Sequential mutations in a helical minibinder against a MarR family transcriptional regulator

The target is a MarR family transcriptional regulator from Actinomycetes; the sequence used may be a single domain of it.

Target sequence: MVASGTRSADAEVLIDDFASVLGRTMGWPPMAGRTAGVLMLAEGAMSAQQLQADVGASAGSMSEITRLLITNGVVQRVKAPGARHFVYEWRADAWVGCLEHQLRQTRDLRDLAHRTEANGAALPETQRRRLHDMAGYYDFMVARLTALLEEYRAGL

Starting binder, 92 residues: QDDDDDDDDADADDDDEDEIIAEIRSLFRRFIRLFERTEGPQQRRQARAFLRFFEALFDAARSSDSSEFRRMLLQHLQQILWFFLFFFEASQ

Structure prediction before any mutation:
């Protein structure tokens, strides 16, 4: 990443959009969305210290942010050659990483929905219908995300 | 029958759904424009995969008899579309 004083105004707008959109859509803290945007637009990997300075986050916050981004499959951590510290970079296959993470989360929620539906058999009809719809929703989403990931990988 | 008054609230929920559907249609048109500009057979294949995914979700939302299923799907679809459209645009 170049210093913020050399980053274009267009890049700053994209990063702000990234922070706002990812906060709304993924439930990420705003600083995590901003860090994702910074890394996506960076020409190379960045250290935690560089990210802290760019985003204005504490060391503890940046540790949590980078863990979140790695878990979501969009960022990877690499050891700088000849150095004791790690650097972070946007994954070349971040699309696949994100889809894989979404599928894992959706499967977990599907399993929860089915377990809750089974355990809720004695609930009133309205509540049973809500649990049934939840299970149906996640069954559908698991099927659709699985198909998408398979098609996305087919040319690899 | 004590739930008859909830039908009046369903009309207000339909107005919110119309706004979400309108935004989803706008995002979908934006993605189609990106697809038309996309070159390369692999990139076009991947764009078609996303288009099929989006169309399947939208069709399911519009055709579902379950208001809860439709609400959950439209709400989540809006969130998913922003994320994927942004990443797809950025990867061009």
């Amino acid at each position: 990443m170049v210093a913020s004083g050399t980053r274009s105004a267009d890049a700053e707008v994209l990063i702000d959009d990234f922070a706002s959109v990812l906060g709304r859509t993924m439930g990420w803290p705003p600083m995590a969305g901003r860090t994702a945007g910074v890394l996506m637009l960076a020409e190379g990997a960045m250290s935690a210290q560089q990210l802290q300075a760019d985003v204005g986050a504490s060391a503890g916050s940046m540790s949590e942010i980078t863990r979140l981004l790695i878990t979501n499959g969009v960022v990877q951590r690499v050891k700088a050659p000849g150095a004791r510290h790690f650097v972070y970079e946007w994954r070349a296959d971040a699309w696949v990483g994100c889809l894989e993470h979404q599928l894992r989360q959706t499967r977990d929620l599907r399993d929860l929905a089915h377990r809750t539906e089974a355990n809720g058999a004695a609930l009133p009809e309205t509540q049973r219908r809500r649990l049934h719809d939840m299970a149906g929703y996640y069954d559908f989403m698991v099927a659709r995300l699985t198909a998408l990931l398979e098609e996305y990988r087919a040319g690899l | 029958q004590d739930d008859d008054d909830d039908d009046d609230d369903a009309d207000a929920d339909d107005d919110d759904e119309d706004e979400i559907i309108a935004e989803i249609r706008s995002l979908f048109r934006r993605f189609i424009r990106l697809f038309e500009r996309t070159e390369g057979p692999q990139q076009r294949r991947q764009a078609r995969a996303f288009l099929r995914f989006f169309e399947a979700l939208f069709d399911a939302a519009r055709s579902s008899d379950s208001s809860e299923f439709r609400r959950m799907l439209l709400q989540h679809l809006q969130q998913i579309l922003w994320f994927f459209l942004f990443f797809f645009e950025a990867s061009q």

Every structure and every change in binding described here was computed, and none was measured.

In the first trial, the binder mutations Phe53 to Met and Met72 to Phe were made together in the starting design, and computed binding went down sharply. Phe53, on helix 2, had packed against Arg144, Leu145 and Leu148 of the target, while Met72, on helix 3, had rested on target Tyr137. Neither new side chain was placed with confidence, so the contacts do not explain the drop, and it cannot be assigned to one position. Both mutations were discarded, and the starting design remained the parent.

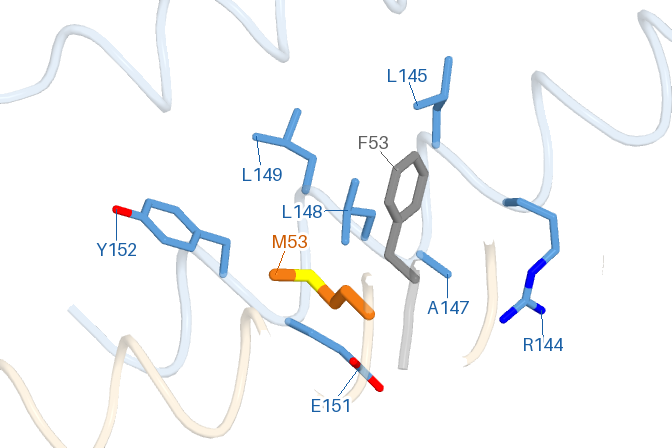
Close-up of Phe53 to Met, with the old side chain in gray, the new one in orange and target residues, including Arg144, Leu145 and Leu148, in blue. Each close-up shows one of several predicted models, with close polar atoms joined by dashes; the text counts only contacts that most of the models share.

The second trial combined Gln46 to Phe with Ala56 to Glu, both on helix 2, and left computed binding essentially unchanged. In the parent, Gln46 packed on target Tyr152; Phe46 kept that contact and also reached target Trp95 and Leu148. Ala56 had made only slight contact with the target, whereas Glu56 formed a salt bridge with target Arg144, as opposite charges allow. Binder Gln79 also gained a hydrogen bond to the backbone of target Thr25. These added contacts brought no predicted benefit, for reasons the model does not reveal. The parent was kept.

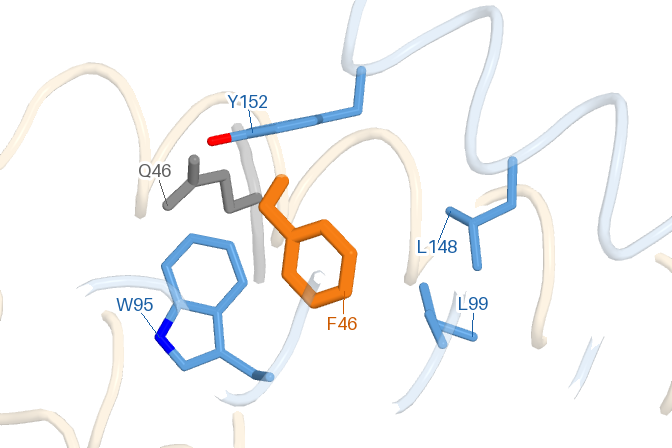
Close-up of Gln46 to Phe, with target residues Trp95, Leu99, Leu148 and Tyr152.

Phe53 to Gln and Leu57 to Met made up the third trial, and computed binding fell a long way. Both positions lie on helix 2. Phe53 had covered target Arg144, Leu145 and Leu148, and Leu57 had packed on target Phe140, Met141 and Arg144. The new side chains could not be placed reliably. One plausible reason is that Gln53 put a polar group where an aromatic ring had met two leucines, but the accompanying change at 57 prevents a firm assignment. Neither mutation was carried forward.

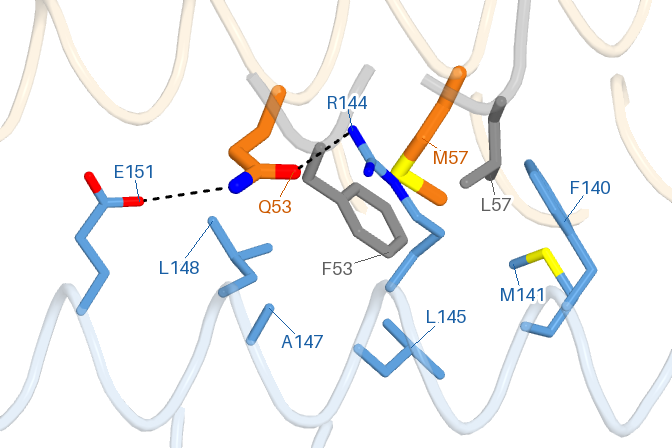
Close-up of Phe53 to Gln and Leu57 to Met, with target residues including Phe140, Met141, Arg144, Leu145 and Leu148.

The fourth trial joined Ala49 to Lys on helix 2, Ser66 to Leu in the loop before helix 3, and Trp82 to His on helix 3. Computed binding went down by a large margin. Ala49 had packed on target Glu151, Ser66 had formed a hydrogen bond to target Asp133, and Trp82 had packed on target Val21 and Thr25. None of the replacements had a dependable position. Leucine cannot make the side-chain hydrogen bond that serine can, which may have contributed, but the three effects cannot be separated. The parent stood.

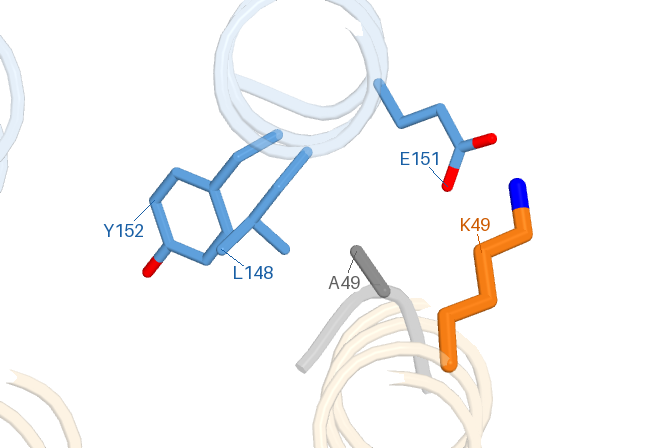
Close-up of Ala49 to Lys, with target residues Leu148, Glu151 and Tyr152.

In the fifth trial, Met72 to Tyr, Leu73 to Arg and Ile80 to Thr were introduced together on helix 3, and computed binding again dropped heavily. Met72 had lain against target Tyr137, Leu73 had packed on target Tyr137 and Phe140, and Ile80 had made only marginal contact with target Met141. The altered side chains were not confidently modelled. A likely contributor is Arg73, which placed a charge where an apolar side chain had met two aromatic residues, though the other changes may also have mattered. All three were dropped.

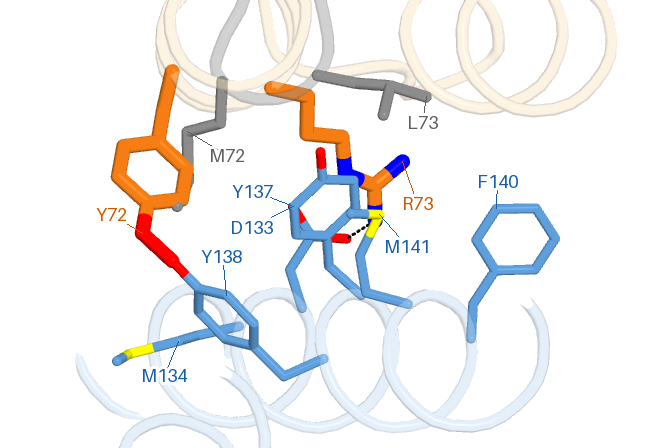
Close-up of Leu73 to Arg and Met72 to Tyr, with target residues including Asp133, Met134, Tyr137 and Phe140.

The sixth trial brought together Gln43 to Arg on helix 2 and Trp82 to Glu and Phe84 to Tyr on helix 3; computed binding went up strongly. Position 43 had no steady target contact before or after. Trp82 had packed on target Val21 and Thr25, whereas Glu82 stayed on Thr25 and formed a salt bridge with target Arg24. Phe84 had packed on target Trp95 and Leu99; Tyr84 kept Leu99 and gained both packing on and a hydrogen bond to target Gln102. The gain probably reflects this better match of charge and polarity, although the share of each mutation is unknown. Nearby, binder Phe86 exchanged target Met40 for Asp17 and Val21. All three mutations were carried forward in a new parent.

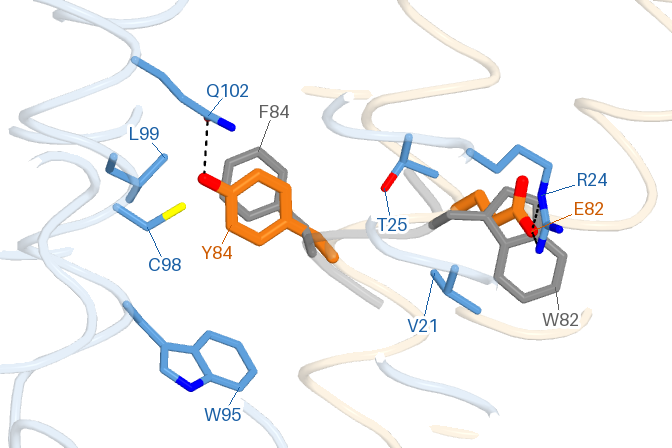
Close-up of Phe84 to Tyr and Trp82 to Glu, with target residues including Arg24, Thr25, Leu99 and Gln102.

Next, the seventh trial changed Glu82 to His and Phe87 to Trp, both on helix 3, and computed binding went down. His82 only grazed target Val21 and Arg24, losing the salt bridge and the packing on Thr25. Phe87 had packed on target Phe18, Trp90 and Trp95; Trp87 kept the two tryptophans but took up Met40 in place of Phe18. Loss of the acidic partner for Arg24 is a reasonable explanation, but the change at 87 was never tested alone. The parent kept Glu82 and Phe87.

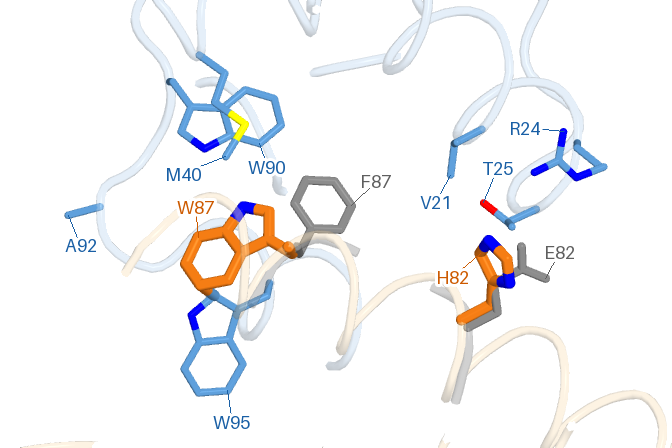
Close-up of Phe87 to Trp and Glu82 to His, with target residues including Arg24, Thr25, Met40, Trp90 and Trp95.

The eighth trial placed Phe87 to His, Phe88 to Lys and Ser91 to Asp near the end of helix 3, and computed binding went down severely. His87 still packed on target Trp90 and Trp95, added Met40 and even gained a hydrogen bond to Trp95, but lost Phe18. Phe88 had packed on target Trp95, which Lys88 scarcely reached. Ser91 had touched target Met40 and Trp95 lightly, and Asp91 had no steady contact. The result is consistent with polar and charged groups being a poor match for this largely apolar patch. The three mutations were left out.

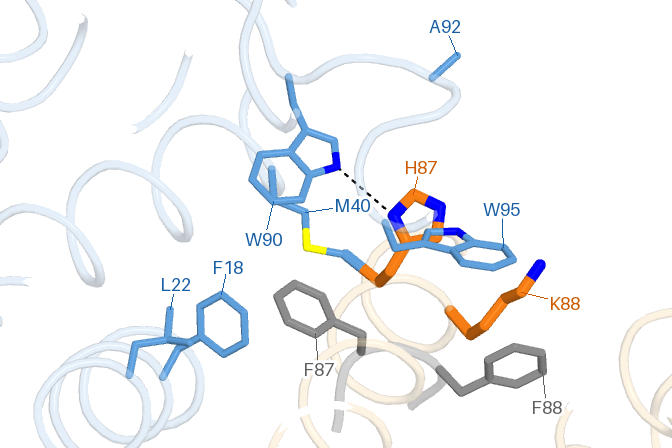
Close-up of Phe87 to His and Phe88 to Lys, with target residues including Phe18, Met40, Trp90 and Trp95.

Gln46 to Met, Leu57 to Tyr and His76 to Leu formed the ninth trial, which sent computed binding far down. Met46 retained target Tyr152 and added Trp95. Tyr57 held target Met141 and gained Tyr137, but gave up Phe140 and Arg144. On helix 3, His76 had both packed on target Tyr137 and made a hydrogen bond to it; Leu76 had no steady contact. Several neighboring binder residues also lost packing, among them Phe50, Phe69 and Leu73. The missing hydrogen bond at 76 may be part of the cause, but the trial does not isolate it. The parent was unchanged.

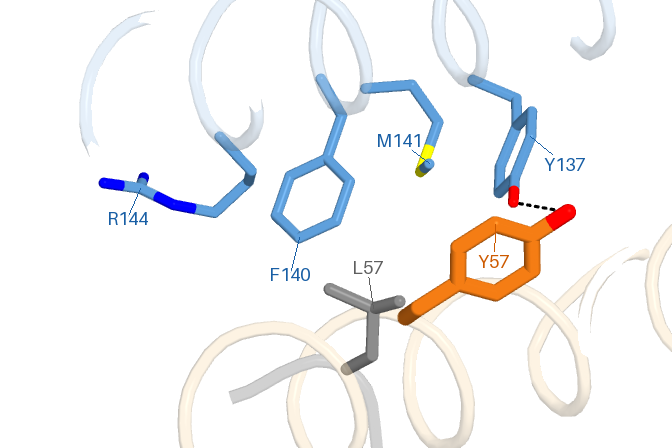
Close-up of Leu57 to Tyr, with target residues Tyr137, Phe140, Met141 and Arg144.

In the tenth trial, Phe53 to Asn on helix 2 was paired with Ala90 to Arg on helix 3, and computed binding collapsed. Phe53 had still been packing on target Arg144, Leu145 and Leu148, and Ala90 on target Phe18 and Met40. Neither replacement was positioned with confidence. Both put a polar or charged group in place of an apolar one beside apolar target residues, a probable but unproven cause. Neither was retained.

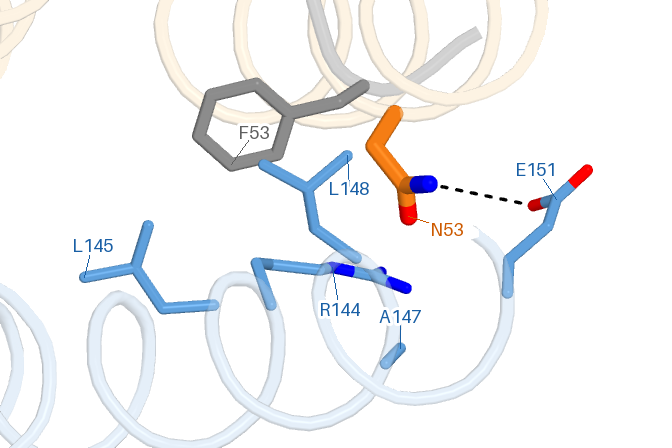
Close-up of Phe53 to Asn, with target residues including Arg144, Leu145, Leu148 and Glu151.

The eleventh trial, Ala49 to Leu with Glu68 to Thr, raised computed binding. On helix 2, Ala49 had packed only on target Glu151; Leu49 also covered Leu148 and Tyr152. At the start of helix 3, Glu68 had no steady contact, while Thr68 packed on target Asp133. Binder Arg45 gained packing on target Gly155 as well. The larger apolar side chain at 49 and the removal of a negative charge near Asp133 are both plausible contributors. The two mutations entered the parent together.

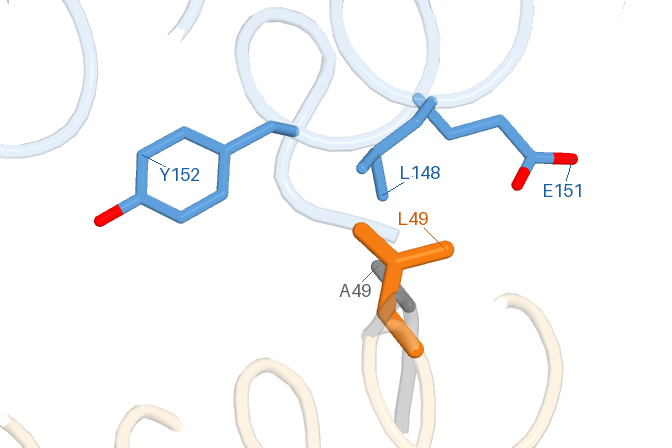
Close-up of Ala49 to Leu, with target residues Leu148, Glu151 and Tyr152.

For the twelfth trial, Leu34 to Val on helix 1 was combined with Tyr84 to Ala on helix 3, and computed binding went down. Position 34 had no steady target contact with either residue. Tyr84 had packed on target Trp95 and Gln102 and formed a hydrogen bond to Gln102; Ala84 kept only the Trp95 contact. Alanine has neither the ring nor the hydroxyl of tyrosine, which probably accounts for much of the loss. The parent kept Leu34 and Tyr84.

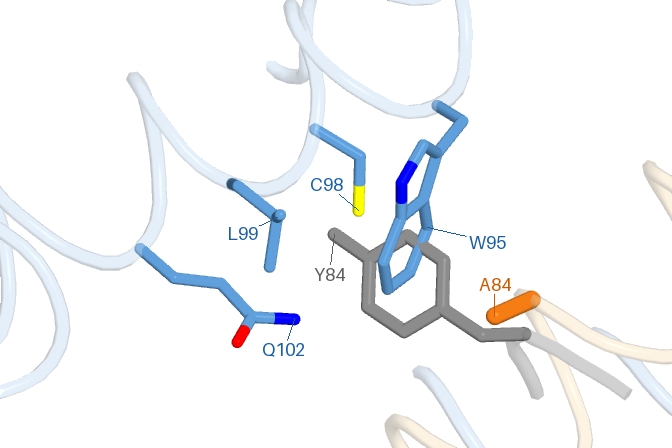
Close-up of Tyr84 to Ala, with target residues Trp95, Cys98, Leu99 and Gln102.

The thirteenth trial paired Phe87 to Leu with Ser91 to Met on helix 3, and computed binding went up. Phe87 had packed on target Phe18, Leu22, Trp90 and Trp95, and the smaller Leu87 kept only Trp90. Ser91 had merely brushed target Met40, whereas Met91 packed on Met40, Trp90 and Trp95. The longer apolar side chain at 91 may have more than offset the contacts lost at 87, but the pair was tested only together. Both were adopted into the parent.

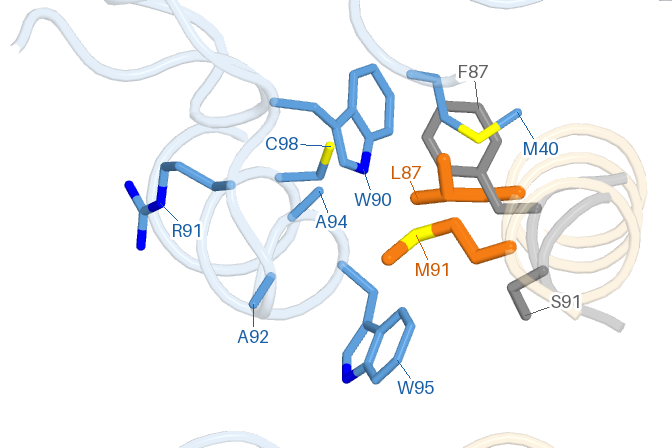
Close-up of Phe87 to Leu and Ser91 to Met, with target residues including Met40, Trp90 and Trp95.

His76 to Gly and Phe86 to Ile, both on helix 3, came together in the fourteenth trial, and computed binding went down. His76 had made a hydrogen bond to target Tyr137, which Gly76 hardly contacted. Phe86 had packed on target Leu14, Asp17, Phe18 and Val21; Ile86 held only Phe18 and Val21. Glycine has no side chain with which to replace the histidine's hydrogen bond, and isoleucine is smaller than phenylalanine, so either loss could have contributed. The parent was retained.

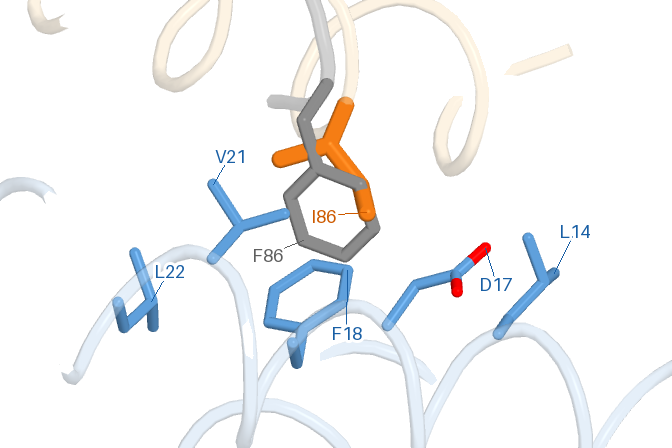
Close-up of Phe86 to Ile, with target residues Leu14, Asp17, Phe18, Val21 and Leu22.

The fifteenth trial joined Gln42 to Arg on helix 2 with Met72 to Leu and Gln79 to Arg on helix 3, and computed binding stayed level. Position 42 touched target Tyr152 and Leu156 only lightly in both forms. Leu72 kept target Met134 and Tyr137 but lost Tyr138, while Arg79 packed more fully on target Thr25. The small loss and small gain may have balanced. None of the three was carried forward.

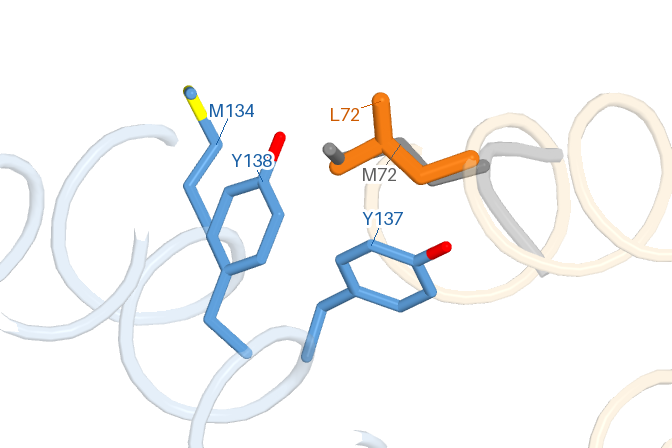
Close-up of Met72 to Leu, with target residues Met134, Tyr137 and Tyr138.

The best design overall was therefore the parent set in the thirteenth trial. It carries Gln43 to Arg, Ala49 to Leu, Glu68 to Thr, Trp82 to Glu, Phe84 to Tyr, Phe87 to Leu and Ser91 to Met, and its computed binding is far above that of the starting design.

Final binder sequence: QDDDDDDDDADADDDDEDEIIAEIRSLFRRFIRLFERTEGPQRRRQARLFLRFFEALFDAARSSDSSTFRRMLLQHLQQILEFYLFLFEAMQ

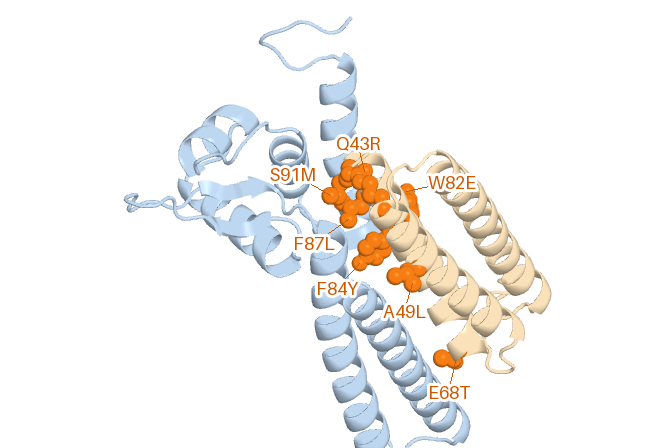
The whole final complex, with the target in pale blue, the binder in pale orange and the side chains that differ from the start as orange spheres.

Taken together, the predictions favor a binder that lays helices 2 and 3 on this target, with apolar side chains over most of the contact and polar ones at a few defined points. On helix 2, they favor Phe53 against target Arg144, Leu145 and Leu148: Met, Gln and Asn all accompanied large losses, though always with a second mutation. Leu57 is likewise preferred over Met or Tyr, and Leu49 suits the surface formed by target Leu148, Glu151 and Tyr152. Position 46 seems more tolerant, since Phe there, together with Glu56, made no difference.

On helix 3, the predictions favor an acidic residue at 82 to face target Arg24, Tyr at 84 to reach Gln102, and His at 76 to bond with Tyr137. Phe86 fills its site better than Ile appears to, and position 72 accepts Met or Leu, while Phe and Tyr appeared only in trials with large losses. Near the end of the helix, target Met40, Trp90 and Trp95 call for apolar side chains, such as Leu87, Phe88 and Met91. The changes to avoid are charge at 73, 88 or 90, loss of the polar partners at 76, 82 and 84, and polar substitutes for Phe53. Most of these lessons come from mutations made in groups, so they are best treated as guides to be tested one position at a time.